The starting design was a 112-residue nanobody set against an HTH HARE-type domain-containing protein from the Parcubacteria group, possibly just one domain of it. No experimental measurements were used: all structures and binding effects are computational predictions.

Target sequence: MNKQAEGLVNQIKGLIDELAQMTDSSSKKVNSKGASTVEKTKGAIGGLNILLKEGFFDTPQDLSSVLKKLQEIGRYYPRPSVAMNLLNLTKKRILTRIKNKTTKGWQYVIHK

Starting nanobody: EVQLVESGGGLVQAGGSLRLSCVASGIDIKYDTLAWYRQPPGNERDWVATITIRGTTYADSVKGRFTVSRDNAKNTLYLQMNSLEPEDTATYYCWDEDYVIWGQGTLVTVSS

The predicted pose of the binder on its target:
């Protein structure tokens, strides 16, 4: 039952505009209201960085495969949080995403 | 502008039914992975149901009572909720996994 909280952002639209979509551009969340916040982005990205270093994204991987691999290394994150972090990595050109013609779902692979 | 807007929430007595709608604009949801999540008061956002081009899946707590469906001509995702219980009280959110976007939520309150 994690957060989502990350729901990063329930604030999402609002805060996401300042945070999630750019989550990374701003070096750290643009934290105007400290209270509760934050989140999540930090946790899921840690797991994704491990997968990046292990070469997991050398071949295309869909969101379900990413979640399964994270669970195999002991990292449990809400599905939307992982999806948001993957998209951020694609915006940073660390990953690229391609659409599977048959399933119509996105797959993520290292950006060349 | 890409946007998901939920509607249909409200107050209903236990045992009753409600149908939620999530209208998408700015995107075509025809082949997307779409889901409903809910956030009970004071709790984390929990997964409820998912629909893809291959079918639907449900959290155990709602199986048999809730049905997710989609009308591609209206670009709308639905959640039919039957046999409602007070534990179903939550804000319900629509999620498009492909565009990585949430709606703003619609509140459902189930009174006994």
């Amino acid at each position: 039952m994690n957060k989502q909280a990350e729901g990063l952002v329930n604030q999402i639209k609002g805060l996401i505009d300042e945070l999630a979509q750019m989550t990374d551009s701003s070096s750290k969340k643009v934290n105007s209201k400290g209270a509760s916040t934050v989140e999540k982005t930090k946790g899921a990205i840690g797991g994704l960085n491990i997968l990046l270093k292990e070469g997991f994204f050398d071949t295309p991987q869909d969101l379900s495969s990413v979640l399964k691999k994270l669970q195999e290394i002991g990292r449990y994150y809400p599905r939307p949080s992982v999806a948001m972090n993957l998209l951020n990595l694609t915006k940073k050109r660390i990953l690229t995403r391609i659409k599977n013609k048959t399933t119509k779902g996105w797959q993520y692979v290292i950006h060349k | 502008e890409v946007q998901l807007v939920e509607s249909g929430g409200g107050l209903v007595q236990a045992g009753g039914s409600l149908r939620l709608s999530c209208v998408a604009s700015g995107i075509d949801i025809k082949y997307d992975t779409l889901a409903w999540y809910r956030q009970p008061p004071g709790n984390e956002r929990d997964w409820v149901a998912t629909i893809t081009i291959r079918g639907t899946t449900y959290a155990d707590s709602v199986k048999g009572r809730f049905t997710v469906s989609r009308d591609n001509a209206k670009n709308t995702l639905y959640l039919q909720m039957n046999s409602l219980e007070p534990e179903d009280t939550a804000t319900y959110y629509c999620w498009d996994e492909d565009y990585v976007i949430w709606g703003q939520g619609t509140l459902v309150t189930v009174s006994s």

Numbering runs sequentially along each chain, not by an antibody scheme. In the binder's CDR3 loop, Trp95 rested on target Pro80, Glu97 met target Leu63 and Arg79, Asp98 bonded to target Arg97 and Trp106, and Val100 lay against a target helix. In CDR1, Tyr31 touched target Lys104. From the framework, Tyr37 reached target Pro80, Asp46 target Met1, and Trp102 target Ile12 and Pro80.

Every swap was made in the incumbent, the best binder design so far.

## Variant 1: position 100

Leucine went in place of Val100, which sat against target Ala83, Met84 and Leu87. The predicted effect was much weaker binding. No reliable pose emerged; perhaps leucine was too long for this helical surface.

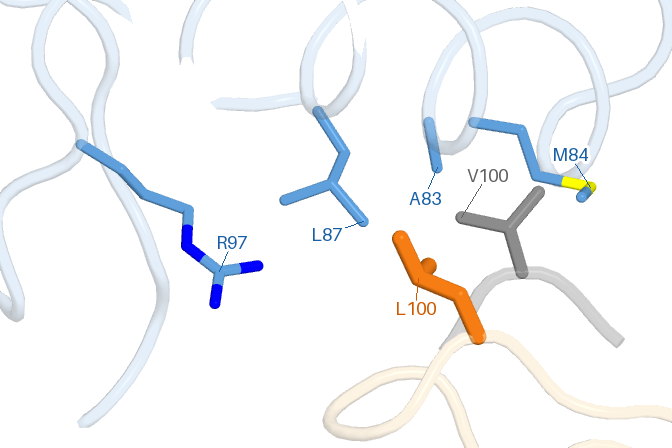
Leucine in place of Val100 near target Ala83, Met84 and Leu87, with the old side chain gray, the new one orange and target residues blue. Throughout, dashed lines are the polar contacts of just the one model drawn; the text counts only contacts that most of the models share.

## Variant 2: positions 97 and 98

Aspartate went in place of Glu97, which touched target Leu63 and salt-bridged Arg79, and tyrosine in place of Asp98, whose backbone bonded to target Arg97 and Trp106. Predicted affinity turned out far lower, with no dependable pose. The shorter acid may have strained the salt bridge, though either swap could have been responsible.

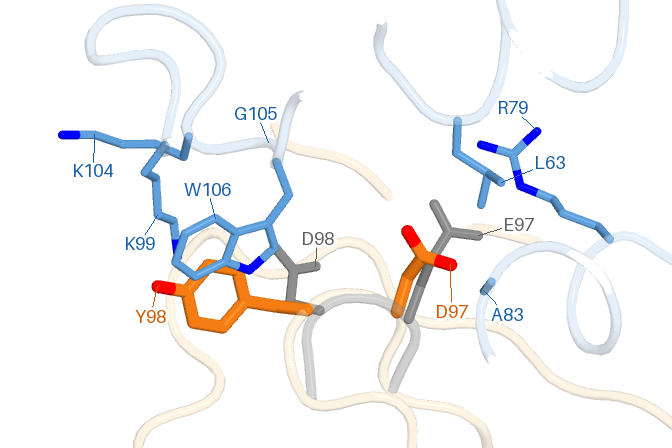
Aspartate at 97 and tyrosine at 98, overlaid on the earlier pose near target Arg79 and Trp106.

## Variant 3: position 100

Isoleucine in place of Val100 added one carbon against target Ala83, Met84 and Leu87. Binding was predicted to deteriorate. The same contacts survived in a shifted pose, suggesting little room for extra bulk.

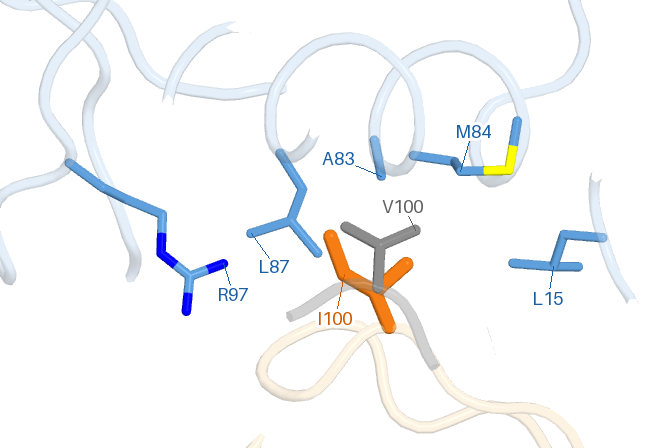
Isoleucine in place of Val100, beside target Ala83, Met84 and Leu87.

## Variant 4: position 99

Threonine went in place of Tyr99, which had no steady target contact. According to the prediction, this variant bound better, and it became the incumbent. Thr99 only grazed target Leu87. As the binder moved, Glu97 lost its packing against target Arg79, and Asp98 its backbone bond to target Trp106. These contacts did not explain the gain.

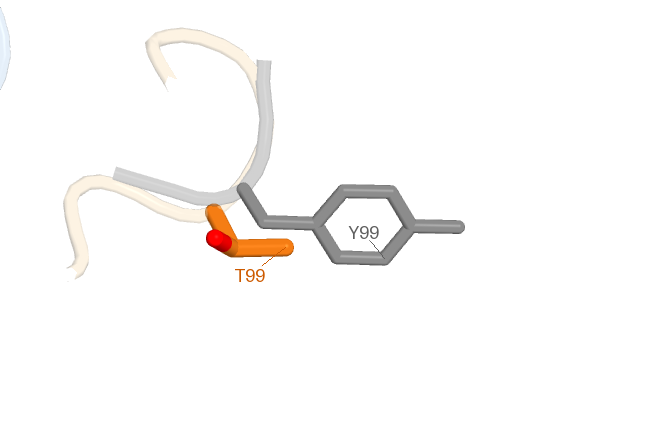
Threonine in place of Tyr99, with no target residue near enough to draw.

## Variant 5: positions 53 and 99

Leucine went in place of CDR2's Ile53, which lay against target Thr103 and Lys104, and glutamine in place of Thr99, which grazed target Leu87. With this pair, affinity was expected to fall. In the shifted pose, Leu53 only brushed target Lys104 and Gln99 had no steady partner. Both swaps removed a branch at the beta carbon, next to the backbone, which may have loosened the fit.

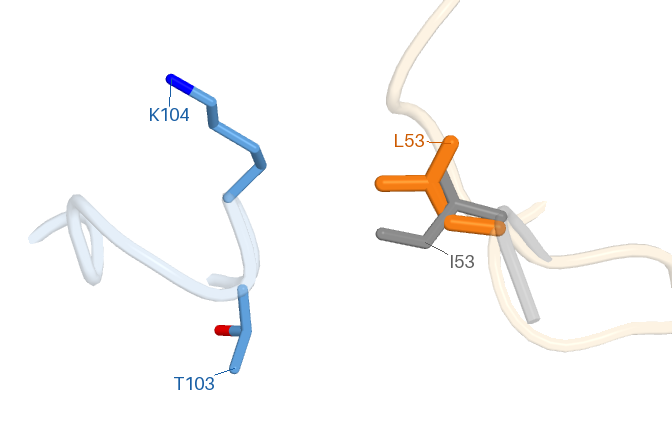
Leucine in place of Ile53 near target Thr103 and Lys104, with the old binder overlaid on the new pose.

## Variant 6: positions 54 and 98

Leucine went in place of Arg54, which brushed target Thr103, and asparagine in place of Asp98, which had a backbone bond to target Arg97, a salt bridge to Lys99 and packing against Trp106. The pair seemed favorable to modelled binding and was carried forward.

The pose shifted, leaving Leu54 without steady contact. Asn98 hydrogen-bonded to the backbone of target Lys104, and through its own backbone to target Trp106. An amide can donate a hydrogen bond where a carboxylate cannot, which may have helped, but neither swap was tested alone.

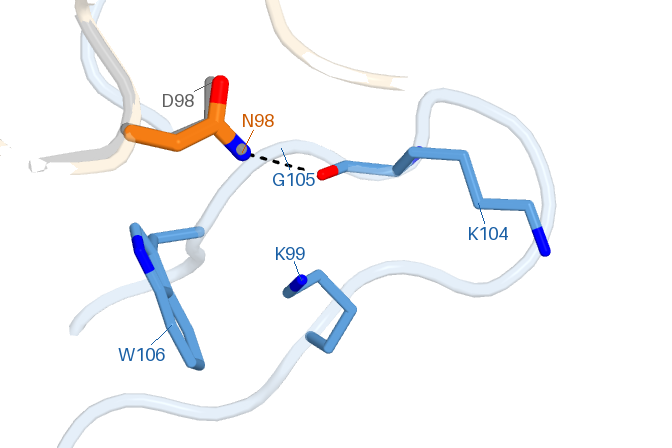
Asparagine in place of Asp98 near target Lys99, Lys104 and Trp106, with the old binder overlaid on the new pose.

## Variant 7: positions 31 and 98

Threonine went in place of both Tyr31, which touched target Lys104, and Asn98, which bonded to target Lys104 and Trp106. Predicted binding was neither stronger nor weaker, so the incumbent stayed.

In an altered pose, Thr31 kept its contact and added a hydrogen bond to target Lys99, while Leu54 reached target Thr103. Thr98 touched and hydrogen-bonded to target Trp106, with a backbone bond to target Arg97. These gains may have offset the lost asparagine bonds.

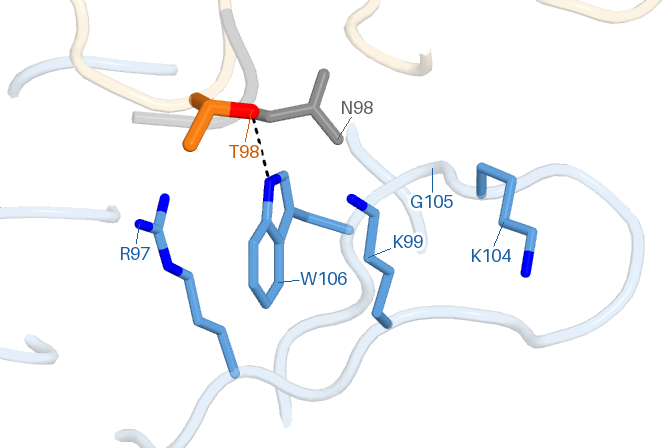
Threonine in place of Asn98, beside target Arg97, Lys104 and Trp106.

## Variant 8: positions 99 and 100

Valine went in place of Thr99, which grazed target Leu87, and glycine in place of Val100, which covered target Ala83, Met84 and Leu87. Computed affinity came out far lower, and the binder could not be placed reliably. Glycine plausibly removed hydrophobic packing and loosened the loop, though its effect was not isolated.

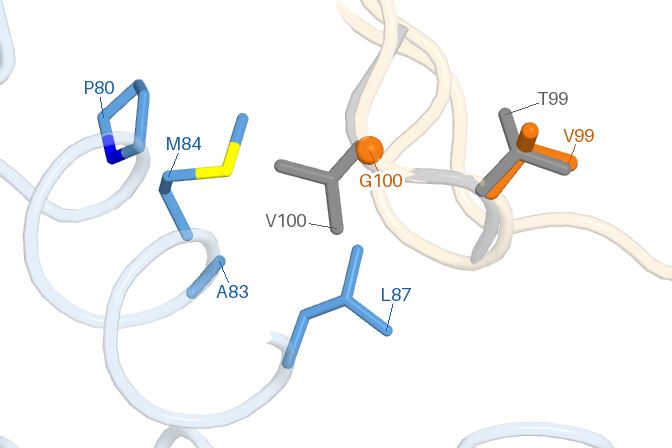
Valine at 99 and glycine at 100, overlaid on the earlier pose near target Ala83, Met84 and Leu87.

## Variant 9: positions 53 and 97

Asparagine went in place of Ile53, which touched target Thr103 and Lys104, and leucine in place of Glu97, the partner of target Leu63 and Arg79. Modelled binding deteriorated sharply. No trustworthy pose remained; losing the salt bridge, making a hydrophobic contact polar, or both could have been the cause.

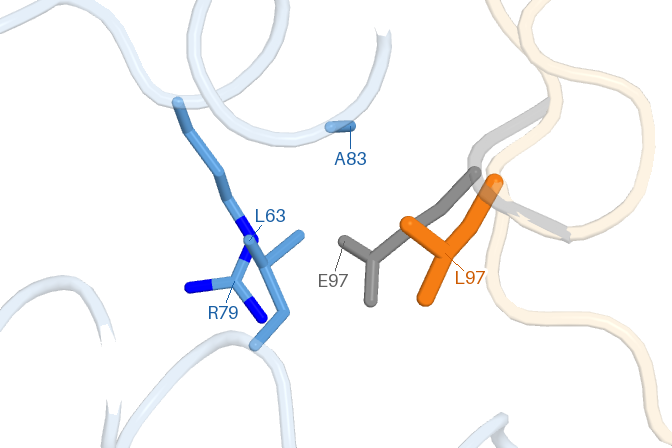
Leucine in place of Glu97, overlaid on the earlier pose near target Leu63 and Arg79.

## Variant 10: position 95

Valine went in place of Trp95, which rested on target Pro80 and Ala83. The prediction had this variant binding far worse than the incumbent, with no settled pose. Valine presumably could not cover the surface that the broad indole ring had buried.

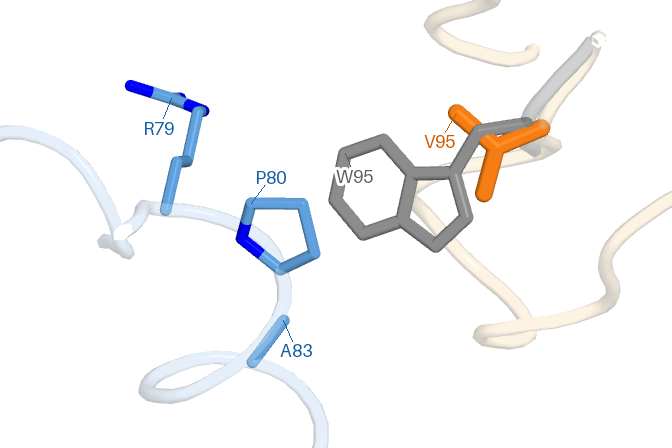
Valine in place of Trp95, overlaid on the earlier pose near target Pro80 and Ala83.

## Variant 11: position 98

Isoleucine went in place of Asn98, which bonded to target Lys104 and Trp106. With this swap, affinity was expected to fall steeply. The backbone bond to target Trp106 survived, but isoleucine's side chain could not bond to target Lys104. The binder shifted and its Tyr31 and Ile53 lost their packing, suggesting that asparagine had helped hold neighboring loops against the target.

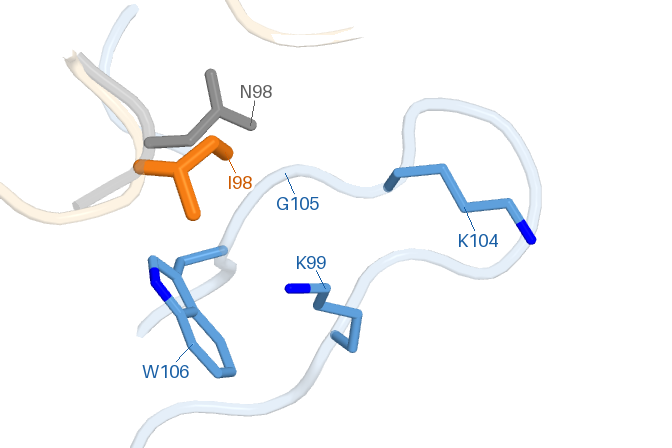
Isoleucine in place of Asn98 near target Lys104 and Trp106, with the old binder overlaid on the new pose.

## Variant 12: positions 31 and 53

Serine went in place of Tyr31, which touched target Lys104, and valine in place of Ile53, which touched target Thr103 and Lys104. The pair appeared favorable to predicted binding, making this the incumbent. Both positions kept their partners in a shifted pose. Smaller side chains may have fitted more comfortably, but neither swap could be credited alone.

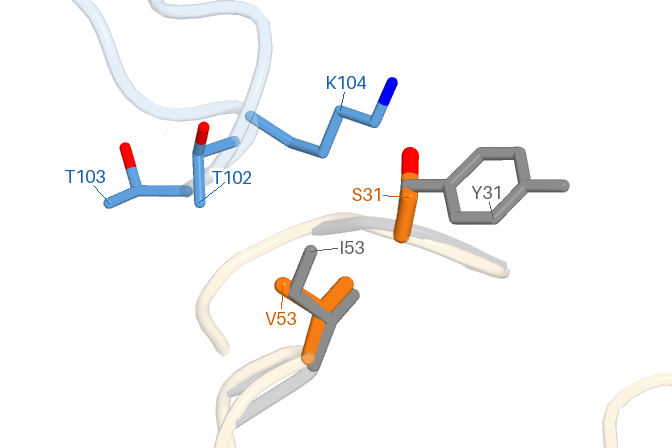
Serine at 31 and valine at 53 near target Thr103 and Lys104, with the old binder overlaid on the new pose.

## Variant 13: positions 58 and 97

Phenylalanine went in place of Tyr58, which had no steady contact, and leucine in place of Glu97, which touched target Leu63 and salt-bridged Arg79. The computed effect was much weaker binding, and no reliable pose was found. Every variant lacking Glu97 had fared badly, pointing to the salt bridge, although each carried a second swap.

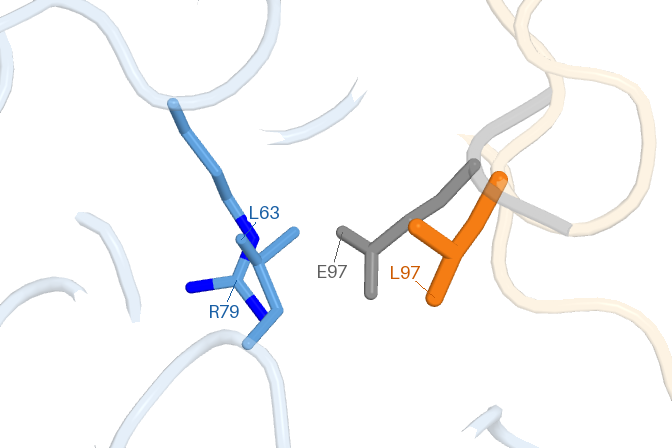
Leucine in place of Glu97, superimposed on the earlier pose beside target Leu63 and Arg79.

## Variant 14: position 98

Tyrosine went in place of Asn98, the hydrogen-bonding partner of target Lys104 and Trp106. Predicted affinity turned out far lower. Yet in the shifted pose, Tyr98 bonded to target Arg97 and the Lys104 backbone, and lay against target Lys104, Gly105 and Trp106. These contacts did not explain the loss; accommodating the ring may have carried a cost.

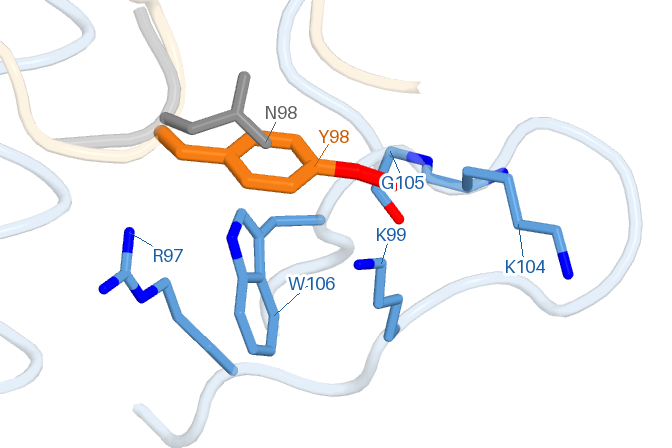
Tyrosine in place of Asn98, beside target Arg97, Lys104, Gly105 and Trp106.

## Variant 15: positions 95 and 98

Tyrosine went in place of Trp95, which covered target Pro80 and Ala83, and threonine in place of Asn98, which bonded to target Lys104 and Trp106. Binding was predicted to deteriorate greatly, with no dependable pose. Threonine had been tolerated in variant 7, albeit in different company, so suspicion fell mainly on the smaller ring at 95.

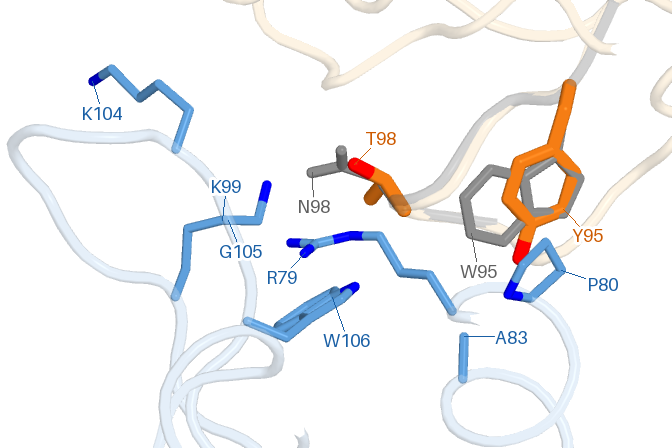
Tyrosine at 95 and threonine at 98, overlaid on the earlier pose near target Pro80, Ala83 and Trp106.

## Variant 16: positions 31 and 53

Aspartate went in place of Ser31, which touched target Lys104, and isoleucine in place of Val53, which touched target Thr103 and Lys104. According to the prediction, this variant bound about as well as the incumbent, which was retained. The pose moved but the partners stayed the same, and no salt bridge appeared between the new acid and target Lys104.

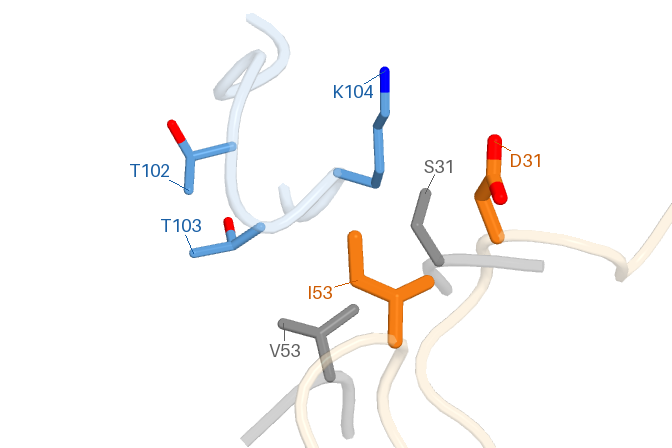
Aspartate at 31 and isoleucine at 53, beside target Thr103 and Lys104.

## Variant 17: positions 54 and 58

Isoleucine went in place of Leu54, which by now brushed target Thr103, and lysine in place of Tyr58, which had no steady partner. With these swaps, affinity was expected to fall. The pose shifted and neither new residue made steady contact, leaving the cause unclear.

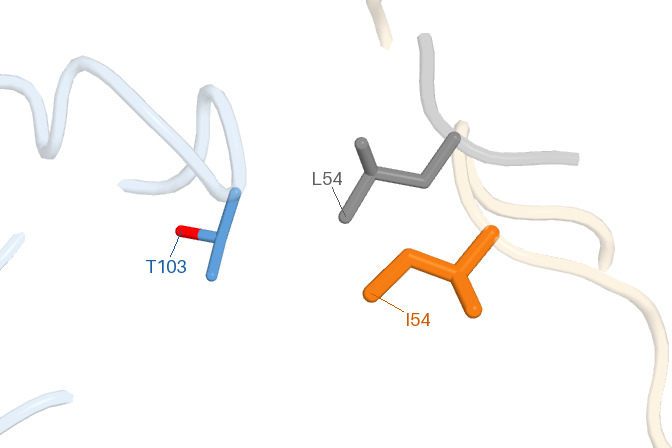
Isoleucine in place of Leu54, near target Thr103.

## The resulting design

Variant 12 was the best overall, with a confidently modelled interface and far better predicted binding than the start. It carried Ser31, Val53, Leu54, Asn98 and Thr99.

Final sequence: EVQLVESGGGLVQAGGSLRLSCVASGIDIKSDTLAWYRQPPGNERDWVATITVLGTTYADSVKGRFTVSRDNAKNTLYLQMNSLEPEDTATYYCWDENTVIWGQGTLVTVSS

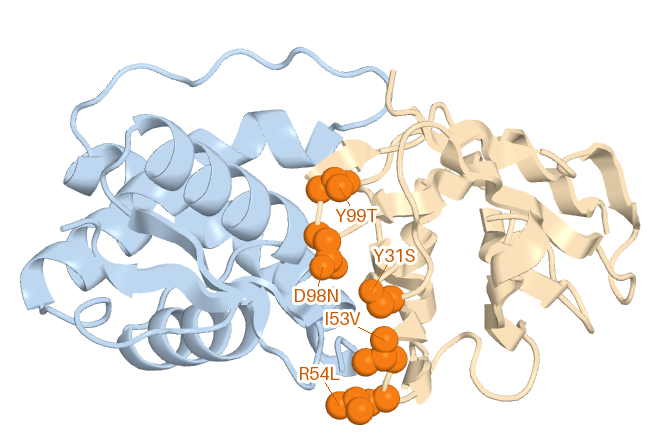
The final complex, with the target pale blue, the binder pale orange and side chains that differ from the start as orange spheres.

## What the target wanted

The predictions favored an interface centered on the binder's CDR3. That meant a broad tryptophan at 95 over target Pro80 and Ala83, glutamate at 97 to reach target Arg79, and a compact valine at 100 against target Ala83, Met84 and Leu87. Position 98 suited a small hydrogen-bond donor, with asparagine engaging the backbone of target Lys104. Framework Tyr37 and Trp102 also met target Pro80 but were never varied.

Around this core, the predictions favored threonine over tyrosine at binder position 99, and valine or isoleucine at 53 against target Thr103 and Lys104. Position 31 accepted several small polar residues. The predictions argued against enlarging Val100, shrinking Trp95, or putting isoleucine or tyrosine at 98. On the evidence of paired swaps, they also disfavored glycine at 100 and shortening or neutralizing Glu97.